Biochemist: The target is an ArnR1-like winged helix-turn-helix domain-containing protein from a Desulfurococcaceae archaeon.

Target sequence: MMKRCIHDVVYDILLSITNAGRPLKSRVCLASNLPLDRCERLLKVMEEYGLIYSRIIEGRRVYVLTERGYQYMGIYESLRDIFPLHYKPT

Starting antibody Fv: VH: QVQLQQSGADLVRPGASVKLSCTASGFTFTYYFMHWVKQRPEQGLEWIGRIDPGTGDTKYAPKFQDKATLTADTSSNTAYLQLSSLTSEDTAVYYCGREYGAVSWGQGTTLTVSS VL: DIVMTQSQKLMSTSVGDRVSITCKASQIIDSNVAWYQQKPGQSPKPLIYLASTRDTGVPDRFTGSGSGTDFTLTINNVQSDDLADYFCLQLLEDPLTFGAGTKLELK

Folding the sequences together gives this model.
């Protein structure tokens, strides 16, 4: 079984943002199964590339999906349907 | 293709209530905040509120707290704006919108409140 | 509430010109600004989000810049079809708040 590649991790983060009622950094990173430092660096890169952005809701910063983030999820899902690979969480 | 189809123009009497609809297609409805705004001639856009269709959570501008009720039906991918105790001040075009980094608006619903 | 100020209500221009429309936030909003075009009788059309990202299908003569509090929409090589109202929107915090708009017209 292959380890998660970067696109698997990005997809898992995007999915956790869409499933969380309040996608705080701590909740997203916990759900991603990444060490916190690695998750924080990846979230920053994802913001820089416009897959996600932040809003302030009730005094707390939460992550929000962009159109590009949605497109990324759709492309990932299409690739998975064509060539279904299985990976193990690390 | 992302689309927001709003309900048609409505003419109502003062004191009544109305429920405006906004049906979404081309995206996953529960992933995005849905917003409602009011626009009157020679006035800018006024934010009414938003709803998270996935949780039902809402937020309203104070001006609309006792005027507007936002709901969403995930089985029909439809957001609703209910306006109560209508007066002539409620005559406006109402837009629903999907937030994705901007807000993409539907075609608008013209509401006319006349005595 | 975050106030979005567009200092110019009206700008006159000619086809082929470069026009810059500004928007100033009353507090730091990072890059959480969007720009819209609205023509009479139409819904607002998004042009730019996150300060500088063009929305799908928007010509590259529209560019957005700025971060923090000061934002600019630049229209290069203005076309007659670009004559419209332009306004900004902040999306950092509820309530969402809009600039009052800048009307672009021909000389």
């Amino acid at each position: 079984m292959m380890k998660r590649c970067i696109h698997d991790v990005v997809y898992d983060i995007l999915l956790s943002i869409t499933n969380a009622g309040r996608p705080l950094k701590s909740r997203v990173c916990l759900a991603s199964n990444l060490p916190l430092d690695r998750c924080e660096r990846l979230l920053k890169v994802m913001e820089e590339y416009g897959l996600i952005y932040s809003r302030i809701i009730e005094g707390r910063r939460v992550y929000v999906l962009t159109e590009r983030g949605y497109q990324y999820m759709g492309i990932y899902e299409s690739l998975r349907d064509i060539f279904p690979l299985h990976y193990k969480p690390t | 293709q992302v689309q927001l189809q709003q309900s048609g123009a409505d003419l109502v009497r003062p004191g009544a209530s109305v429920k405006l609809s906004c049906t979404a297609s081309g995206f996953t409805f529960t992933y995005y905040f849905m917003h409602w705004v009011k626009q009157r001639p020679e006035q800018g856009l006024e934010w009414i509120g938003r709803i998270d269709p996935g949780t039902g959570d809402t937020k309203y501008a104070p001006k609309f707290q006792d005027k507007a009720t936002l709901t969403a039906d995930t089985s029909s991918n439809t957001a609703y704006l209910q306006l109560s105790s209508l007066t002539s001040e409620d005559t406006a075009v109402y837009y629903c919108g999907r937030e994705y980094g901007a807000v993409s608006w539907g075609q608008g619903t013209t509401l006319t409140v006349s005595s | 509430d975050i106030v979005m100020t567009q200092s110019q209500k009206l700008m006159s221009t000619s086809v082929g010109d470069r026009v810059s429309i500004t928007c100033k936030a009353s507090q730091i909003i990072d890059s959480n600004v969007a720009w819209y075009q609205q023509k009479p009788g139409q819904s607002p059309k998004p042009l730019i989000y996150l300060a500088s990202t063009r929305d799908t299908g928007v010509p590259d003569r529209f560019t957005g810049s700025g971060s923090g509090t000061d934002f600019t929409l630049t229209i290069n090589n203005v076309q007659s079809d670009d004559l419209a109202d332009y306004f900004c929107l902040q999306l950092l915090e509820d309530p969402l708040t809009f600039g009052a708009g800048t009307k672009l017209e021909l000389k």

Structural biologist: Structures and outcomes alike are computed, not measured, so every verdict on binding is a prediction from a modelled interface.

Biochemist: Numbering each chain sequentially, with H: for heavy, L: for light and no prefix for the target, what does H:Y32L/H:E99W do?

Structural biologist: It scores far below the starting design, which remains the incumbent. Originally, H:Y32 in CDR-H1 rests against Y70, while H:E99 in CDR-H3 hydrogen-bonds to Y53 and forms a salt bridge with R55. The variant cannot be placed reliably. Losing the acid beside R55 is a plausible cause, but this round cannot separate the swaps.

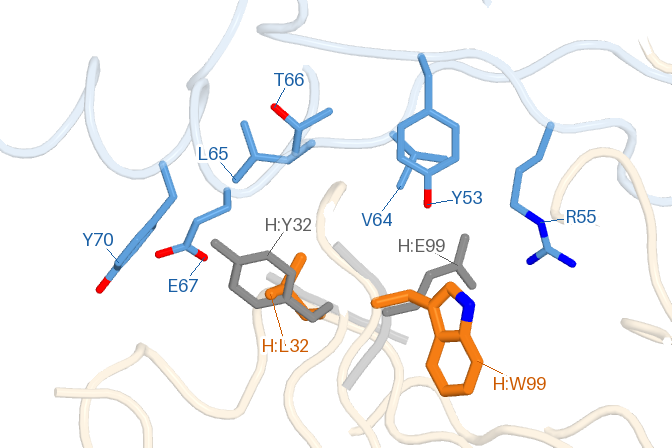
H:Y32L/H:E99W is overlaid on the earlier pose near Y53, R55 and Y70, with old side chains gray, new ones orange and target residues blue. Dashes in these pictures mark polar contacts in a single prediction; some don't hold up in repeat predictions, and the text doesn't count them.

Biochemist: What about H:R50Y, in CDR-H2?

Structural biologist: By the model, it is less likely to bind, so the incumbent stays. Tyrosine removes a positive charge close to the positive R55, which sounds helpful, but it only grazes R55 and I57. Elsewhere, H:Y31 loses its packing against L65, and the H:G101 backbone loses its hydrogen bond to Y53. Those losses may outweigh any relief from repulsion.

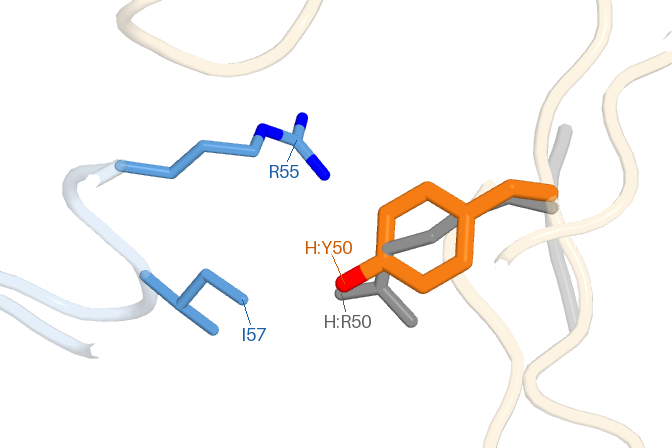
H:R50Y is shown with R55 and I57.

Biochemist: And H:G54R, in the same loop?

Structural biologist: That scores above the incumbent and replaces it. Glycine makes no consistent contact, whereas arginine hydrogen-bonds to the backbone of T18, N19 and A20 and lies against N19 and A20. Its long side chain can donate hydrogen bonds to carbonyls beyond glycine's reach, which probably explains the gain.

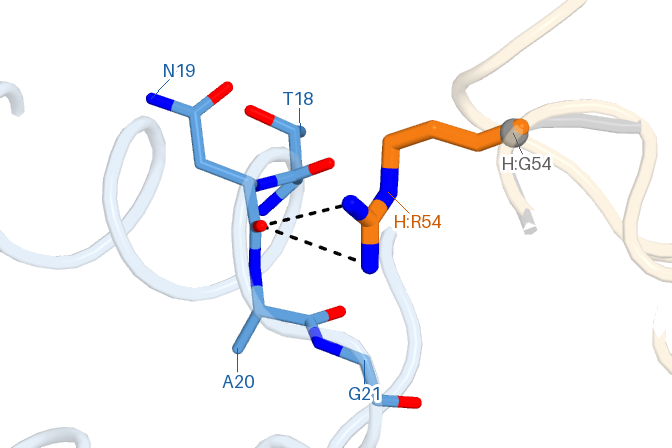
H:G54R is shown beside T18, N19, A20 and G21.

Biochemist: How does H:R54Y/L:D94T fare?

Structural biologist: It is far less likely to bind, by the model, and neither swap is kept. The pair removes both the arginine that reaches T18 through A20 and the CDR-L3 aspartate that forms a salt bridge with R55. No dependable pose emerges, and either loss, or both, could be responsible.

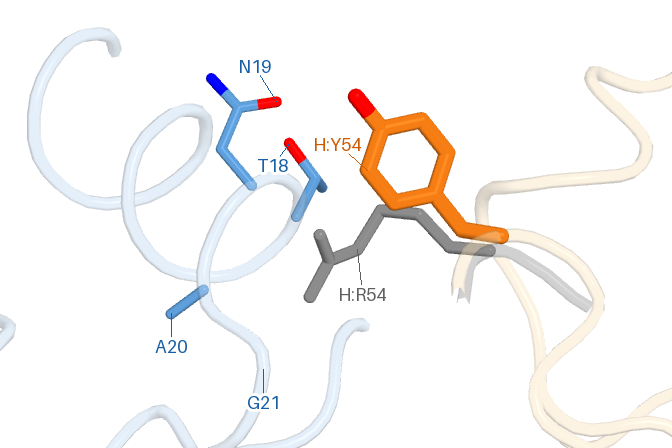
H:R54Y is overlaid on the earlier pose near T18, N19, A20 and G21.

Biochemist: What happens with L:E93Q, in CDR-L3?

Structural biologist: It scores about level with the incumbent, so L:E93 stays. Glutamate packs against I56, while glutamine only brushes R55 and I56. This glutamate has no salt bridge to lose, which may be why a neutral side chain of similar size is tolerated.

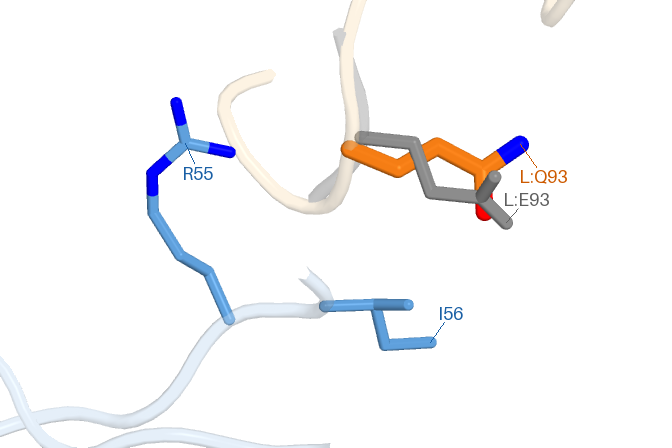
L:E93Q is shown with R55 and I56.

Biochemist: What does the round with H:Y32N/H:E99D give?

Structural biologist: A design that scores far below the incumbent and is dropped. H:Y32 sits against L65 and Y70 in the incumbent, but asparagine merely skims them and V64. Aspartate at H:99 keeps the R55 salt bridge and hydrogen bonding to Y53, yet no longer packs against that ring. The H:T28 hydrogen bond to Y70 and the H:Y31 contact with L65 also go, although L:L91 gains packing against R55. I infer that keeping the charge cannot make up for shortening both side chains.

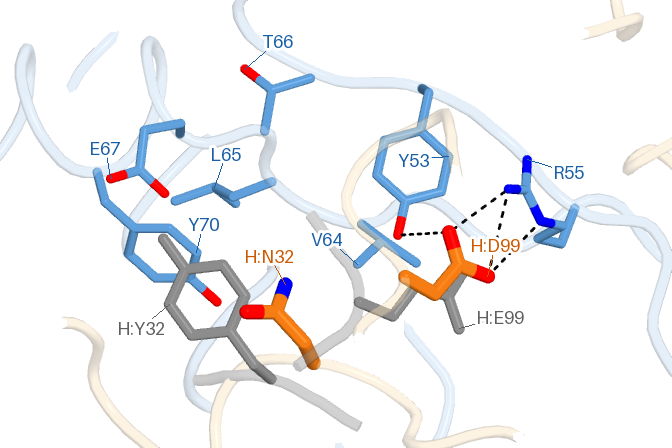
H:Y32N/H:E99D is shown with Y53, R55, L65 and Y70.

Biochemist: And H:D52A/L:T53N?

Structural biologist: By the model, this pair is more likely to bind, and both swaps carry forward. In CDR-H2, H:D52 only grazes G21, and alanine has no lasting contact. In CDR-L2, L:T53 has none either, while asparagine just reaches E48 and R68. The clearer changes are indirect: L:Y49 gains a hydrogen bond to R68, H:Y32 packs against E67, and L:L92 against R55. Meanwhile, H:T28 loses its bond to Y70, and H:Y31 its packing with T18 and L65. The interface may settle toward the light chain, but neither swap can take the credit alone.

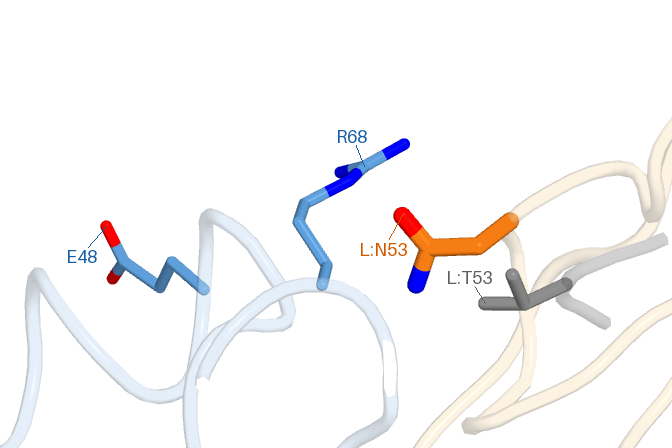
L:T53N is shown with E48 and R68.

Biochemist: How about H:Y31N/L:N32T, in CDR-H1 and CDR-L1?

Structural biologist: It scores above the incumbent and takes its place. Asparagine at H:31 keeps the packing against Y70, and its backbone now hydrogen-bonds to that residue. Threonine at L:32 gives up a hydrogen bond to the S54 backbone and only lightly touches Y53 and S54. H:Y32 also stops packing against E67. The new bond to Y70 may help, but the contacts don't fully explain the net gain.

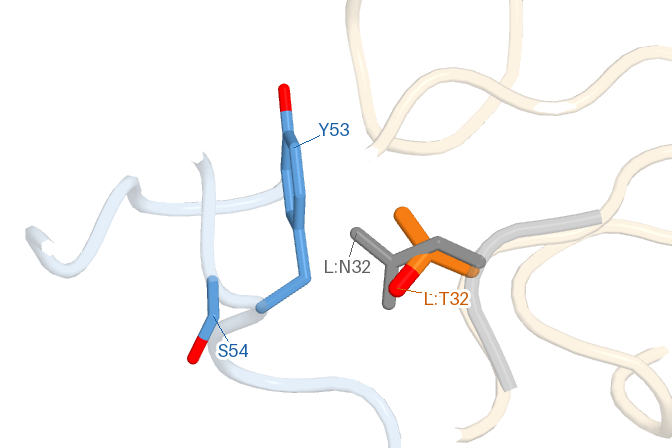
L:N32T is shown beside Y53 and S54.

Biochemist: What comes of H:Y32S/L:Y49F?

Structural biologist: Binding is less likely, by the model, and the incumbent holds. Serine at H:32 loses the tyrosine's contact with Y70 and finds no stable substitute. At the framework position L:49, phenylalanine lacks the hydroxyl that bonds to R68 and rests against T66 instead. L:L91 also loses its packing with Y53. Each swap removes something, so this round alone cannot apportion the cost.

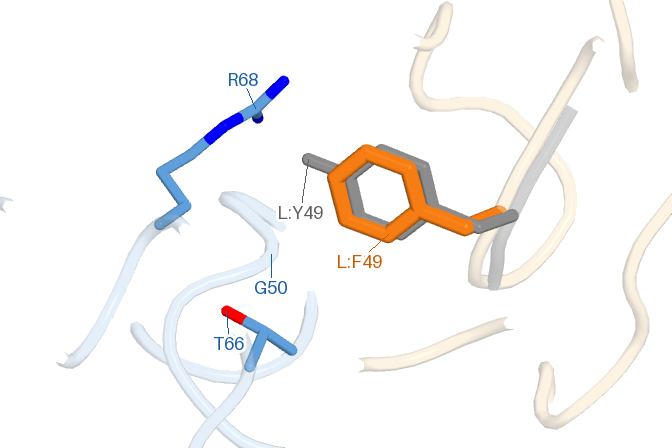
L:Y49F is shown with G50, T66 and R68.

Biochemist: And H:Y32D/H:E99M?

Structural biologist: That scores far below the incumbent and is set aside. Aspartate puts a charge where a ring lay against Y70, and methionine cannot reproduce glutamate's salt bridge to R55 or readily replace its hydrogen bond to Y53. This is chemical inference, since the variant has no trustworthy pose.

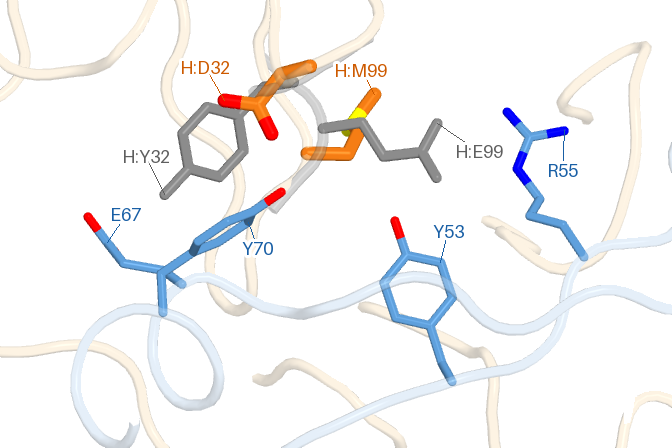
H:Y32D/H:E99M is overlaid on the earlier pose near Y53, R55, E67 and Y70.

Biochemist: Where does H:Y100H/L:L91Q land?

Structural biologist: It scores below the incumbent, so neither swap stays. In CDR-H3, histidine preserves both the tyrosine's packing against E67 and the backbone-to-backbone hydrogen bond with it. In CDR-L3, L:L91 lies against Y53 and bonds to R55 through its backbone, whereas glutamine has only a glancing contact with R55. Losing the hydrophobic leucine looks the likelier cause, though it isn't isolated.

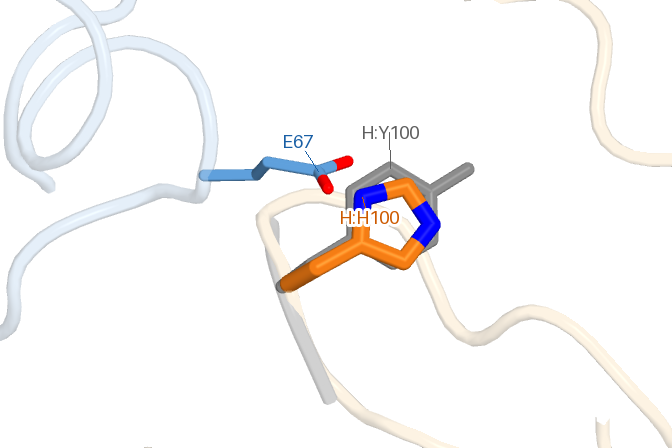
H:Y100H is shown with E67.

Biochemist: What does H:Y32L do by itself?

Structural biologist: It makes binding less likely, by the model, and tyrosine stays. Leucine still packs against Y70, but the pose shifts. H:N31 loses its packing there, and L:N53 loses a hydrogen bond to R68 that it makes in the incumbent. New contacts from H:F33 to R55, H:R54 to N19 and H:G101 to Y53 apparently don't compensate. The drop is smaller than with H:Y32L/H:E99W, suggesting that H:E99W adds harm, although the parent designs differ.

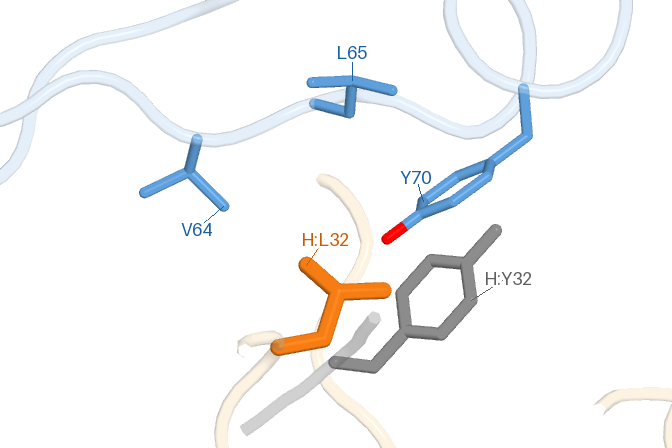
H:Y32L is shown near V64, L65 and Y70, with the old binder overlaid on the new pose.

Biochemist: And L:Y49F by itself?

Structural biologist: It scores much the same as the incumbent, which is retained. Phenylalanine trades the hydrogen bond to R68 for packing against it, while H:F33 gains contact with R55 and L:L50 with G50. The hydroxyl seems dispensable, which points to H:Y32S as the main liability in H:Y32S/L:Y49F.

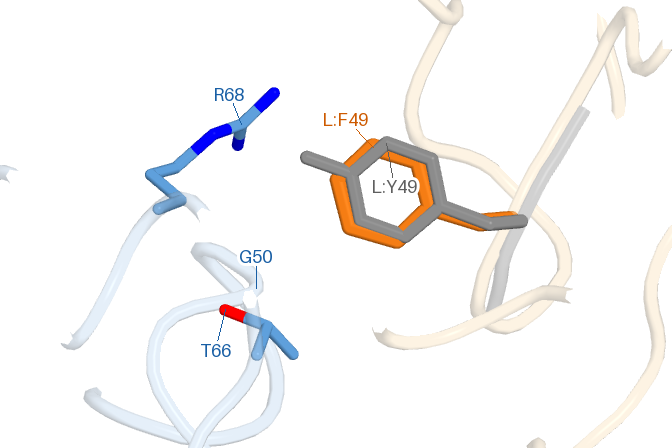
L:Y49F is shown beside G50, T66 and R68.

Biochemist: What is the result for H:R50Q?

Structural biologist: By the model, it is far less likely to bind, so arginine stays. Glutamine turns the like-charge encounter with R55 into a hydrogen bond, and new packing appears at T18, N19 and V64. However, H:F33 comes off I57, L:D30 loses its salt bridge to R61, and L:N53 its bond to R68. Since tyrosine also scores lower here, arginine may support the wider arrangement of the loops. Its own contact doesn't explain the preference.

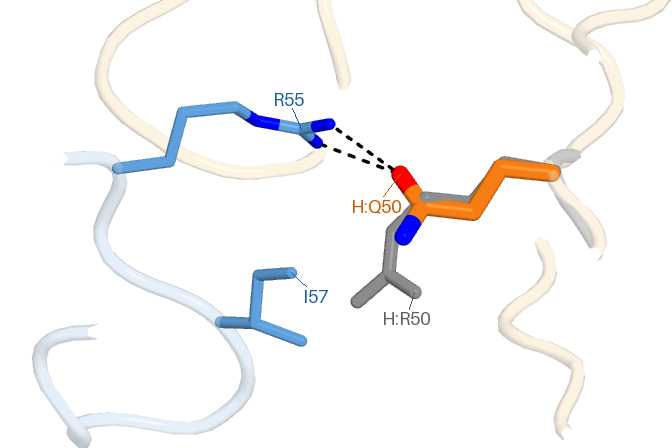
H:R50Q is shown near R55 and I57, with the old binder overlaid on the new pose.

Biochemist: How does H:Y32N fare alone?

Structural biologist: It scores below the incumbent and isn't kept. Asparagine maintains packing against Y70 and adds a hydrogen bond to it, but L:N53 loses its bond to R68. As with leucine, touching Y70 seems insufficient, so the tyrosine ring may help position the binder. The larger drop for H:Y32N/H:E99D suggests that shortening H:E99 has its own cost, again allowing for different parents.

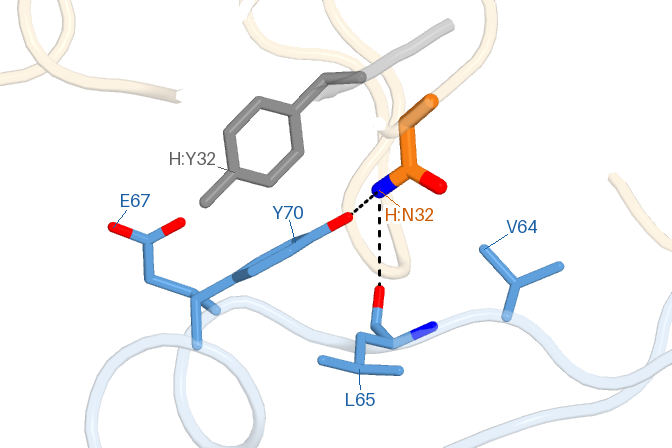
H:Y32N is shown with V64, L65, E67 and Y70.

Biochemist: Which design is best overall?

Structural biologist: The one carrying H:Y31N/H:D52A/H:G54R/L:N32T/L:T53N. It scores far above the start, and its interface is predicted with confidence.

Final sequence: VH: QVQLQQSGADLVRPGASVKLSCTASGFTFTNYFMHWVKQRPEQGLEWIGRIAPRTGDTKYAPKFQDKATLTADTSSNTAYLQLSSLTSEDTAVYYCGREYGAVSWGQGTTLTVSS VL: DIVMTQSQKLMSTSVGDRVSITCKASQIIDSTVAWYQQKPGQSPKPLIYLASNRDTGVPDRFTGSGSGTDFTLTINNVQSDDLADYFCLQLLEDPLTFGAGTKLELK

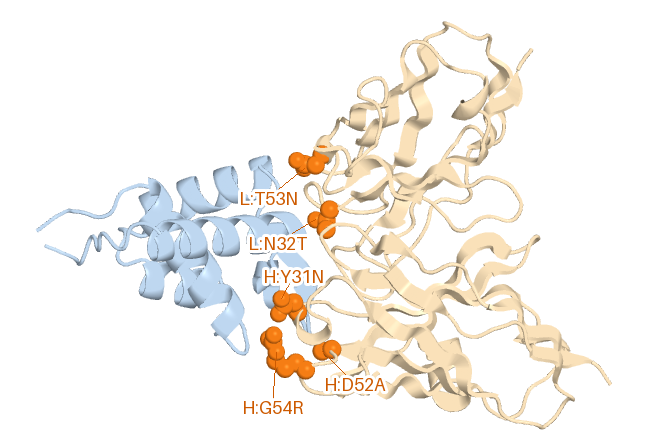
The whole final complex is shown with the target pale blue, the binder pale orange and side chains that differ from the start as orange spheres.

Biochemist: So what does this target want from a binder?

Structural biologist: The predictions favor acids facing the target's strand arginines: H:E99 and L:D94 at R55, and L:D30 at R61. Around them, hydrophobic side chains cover the strand, with L:L50 and L:L91 on Y53, L:L92 on I56 and H:F33 on I57. On the neighboring helix, H:R98 pairs with E67, H:Y100 bonds to its backbone, H:N31 and H:Y32 meet Y70, and L:N53 reaches R68. Many of these assignments rest on contacts or paired swaps only.

Single swaps favor tyrosine at H:32 and arginine at both H:50 and H:54, although the initial contacts of H:R54 are not steady in the final model. There is room for glutamine at L:93 and phenylalanine at L:49. The predictions argue against shrinking H:Y32, especially while replacing H:E99, and against removing H:R50 merely because it sits near another positive charge.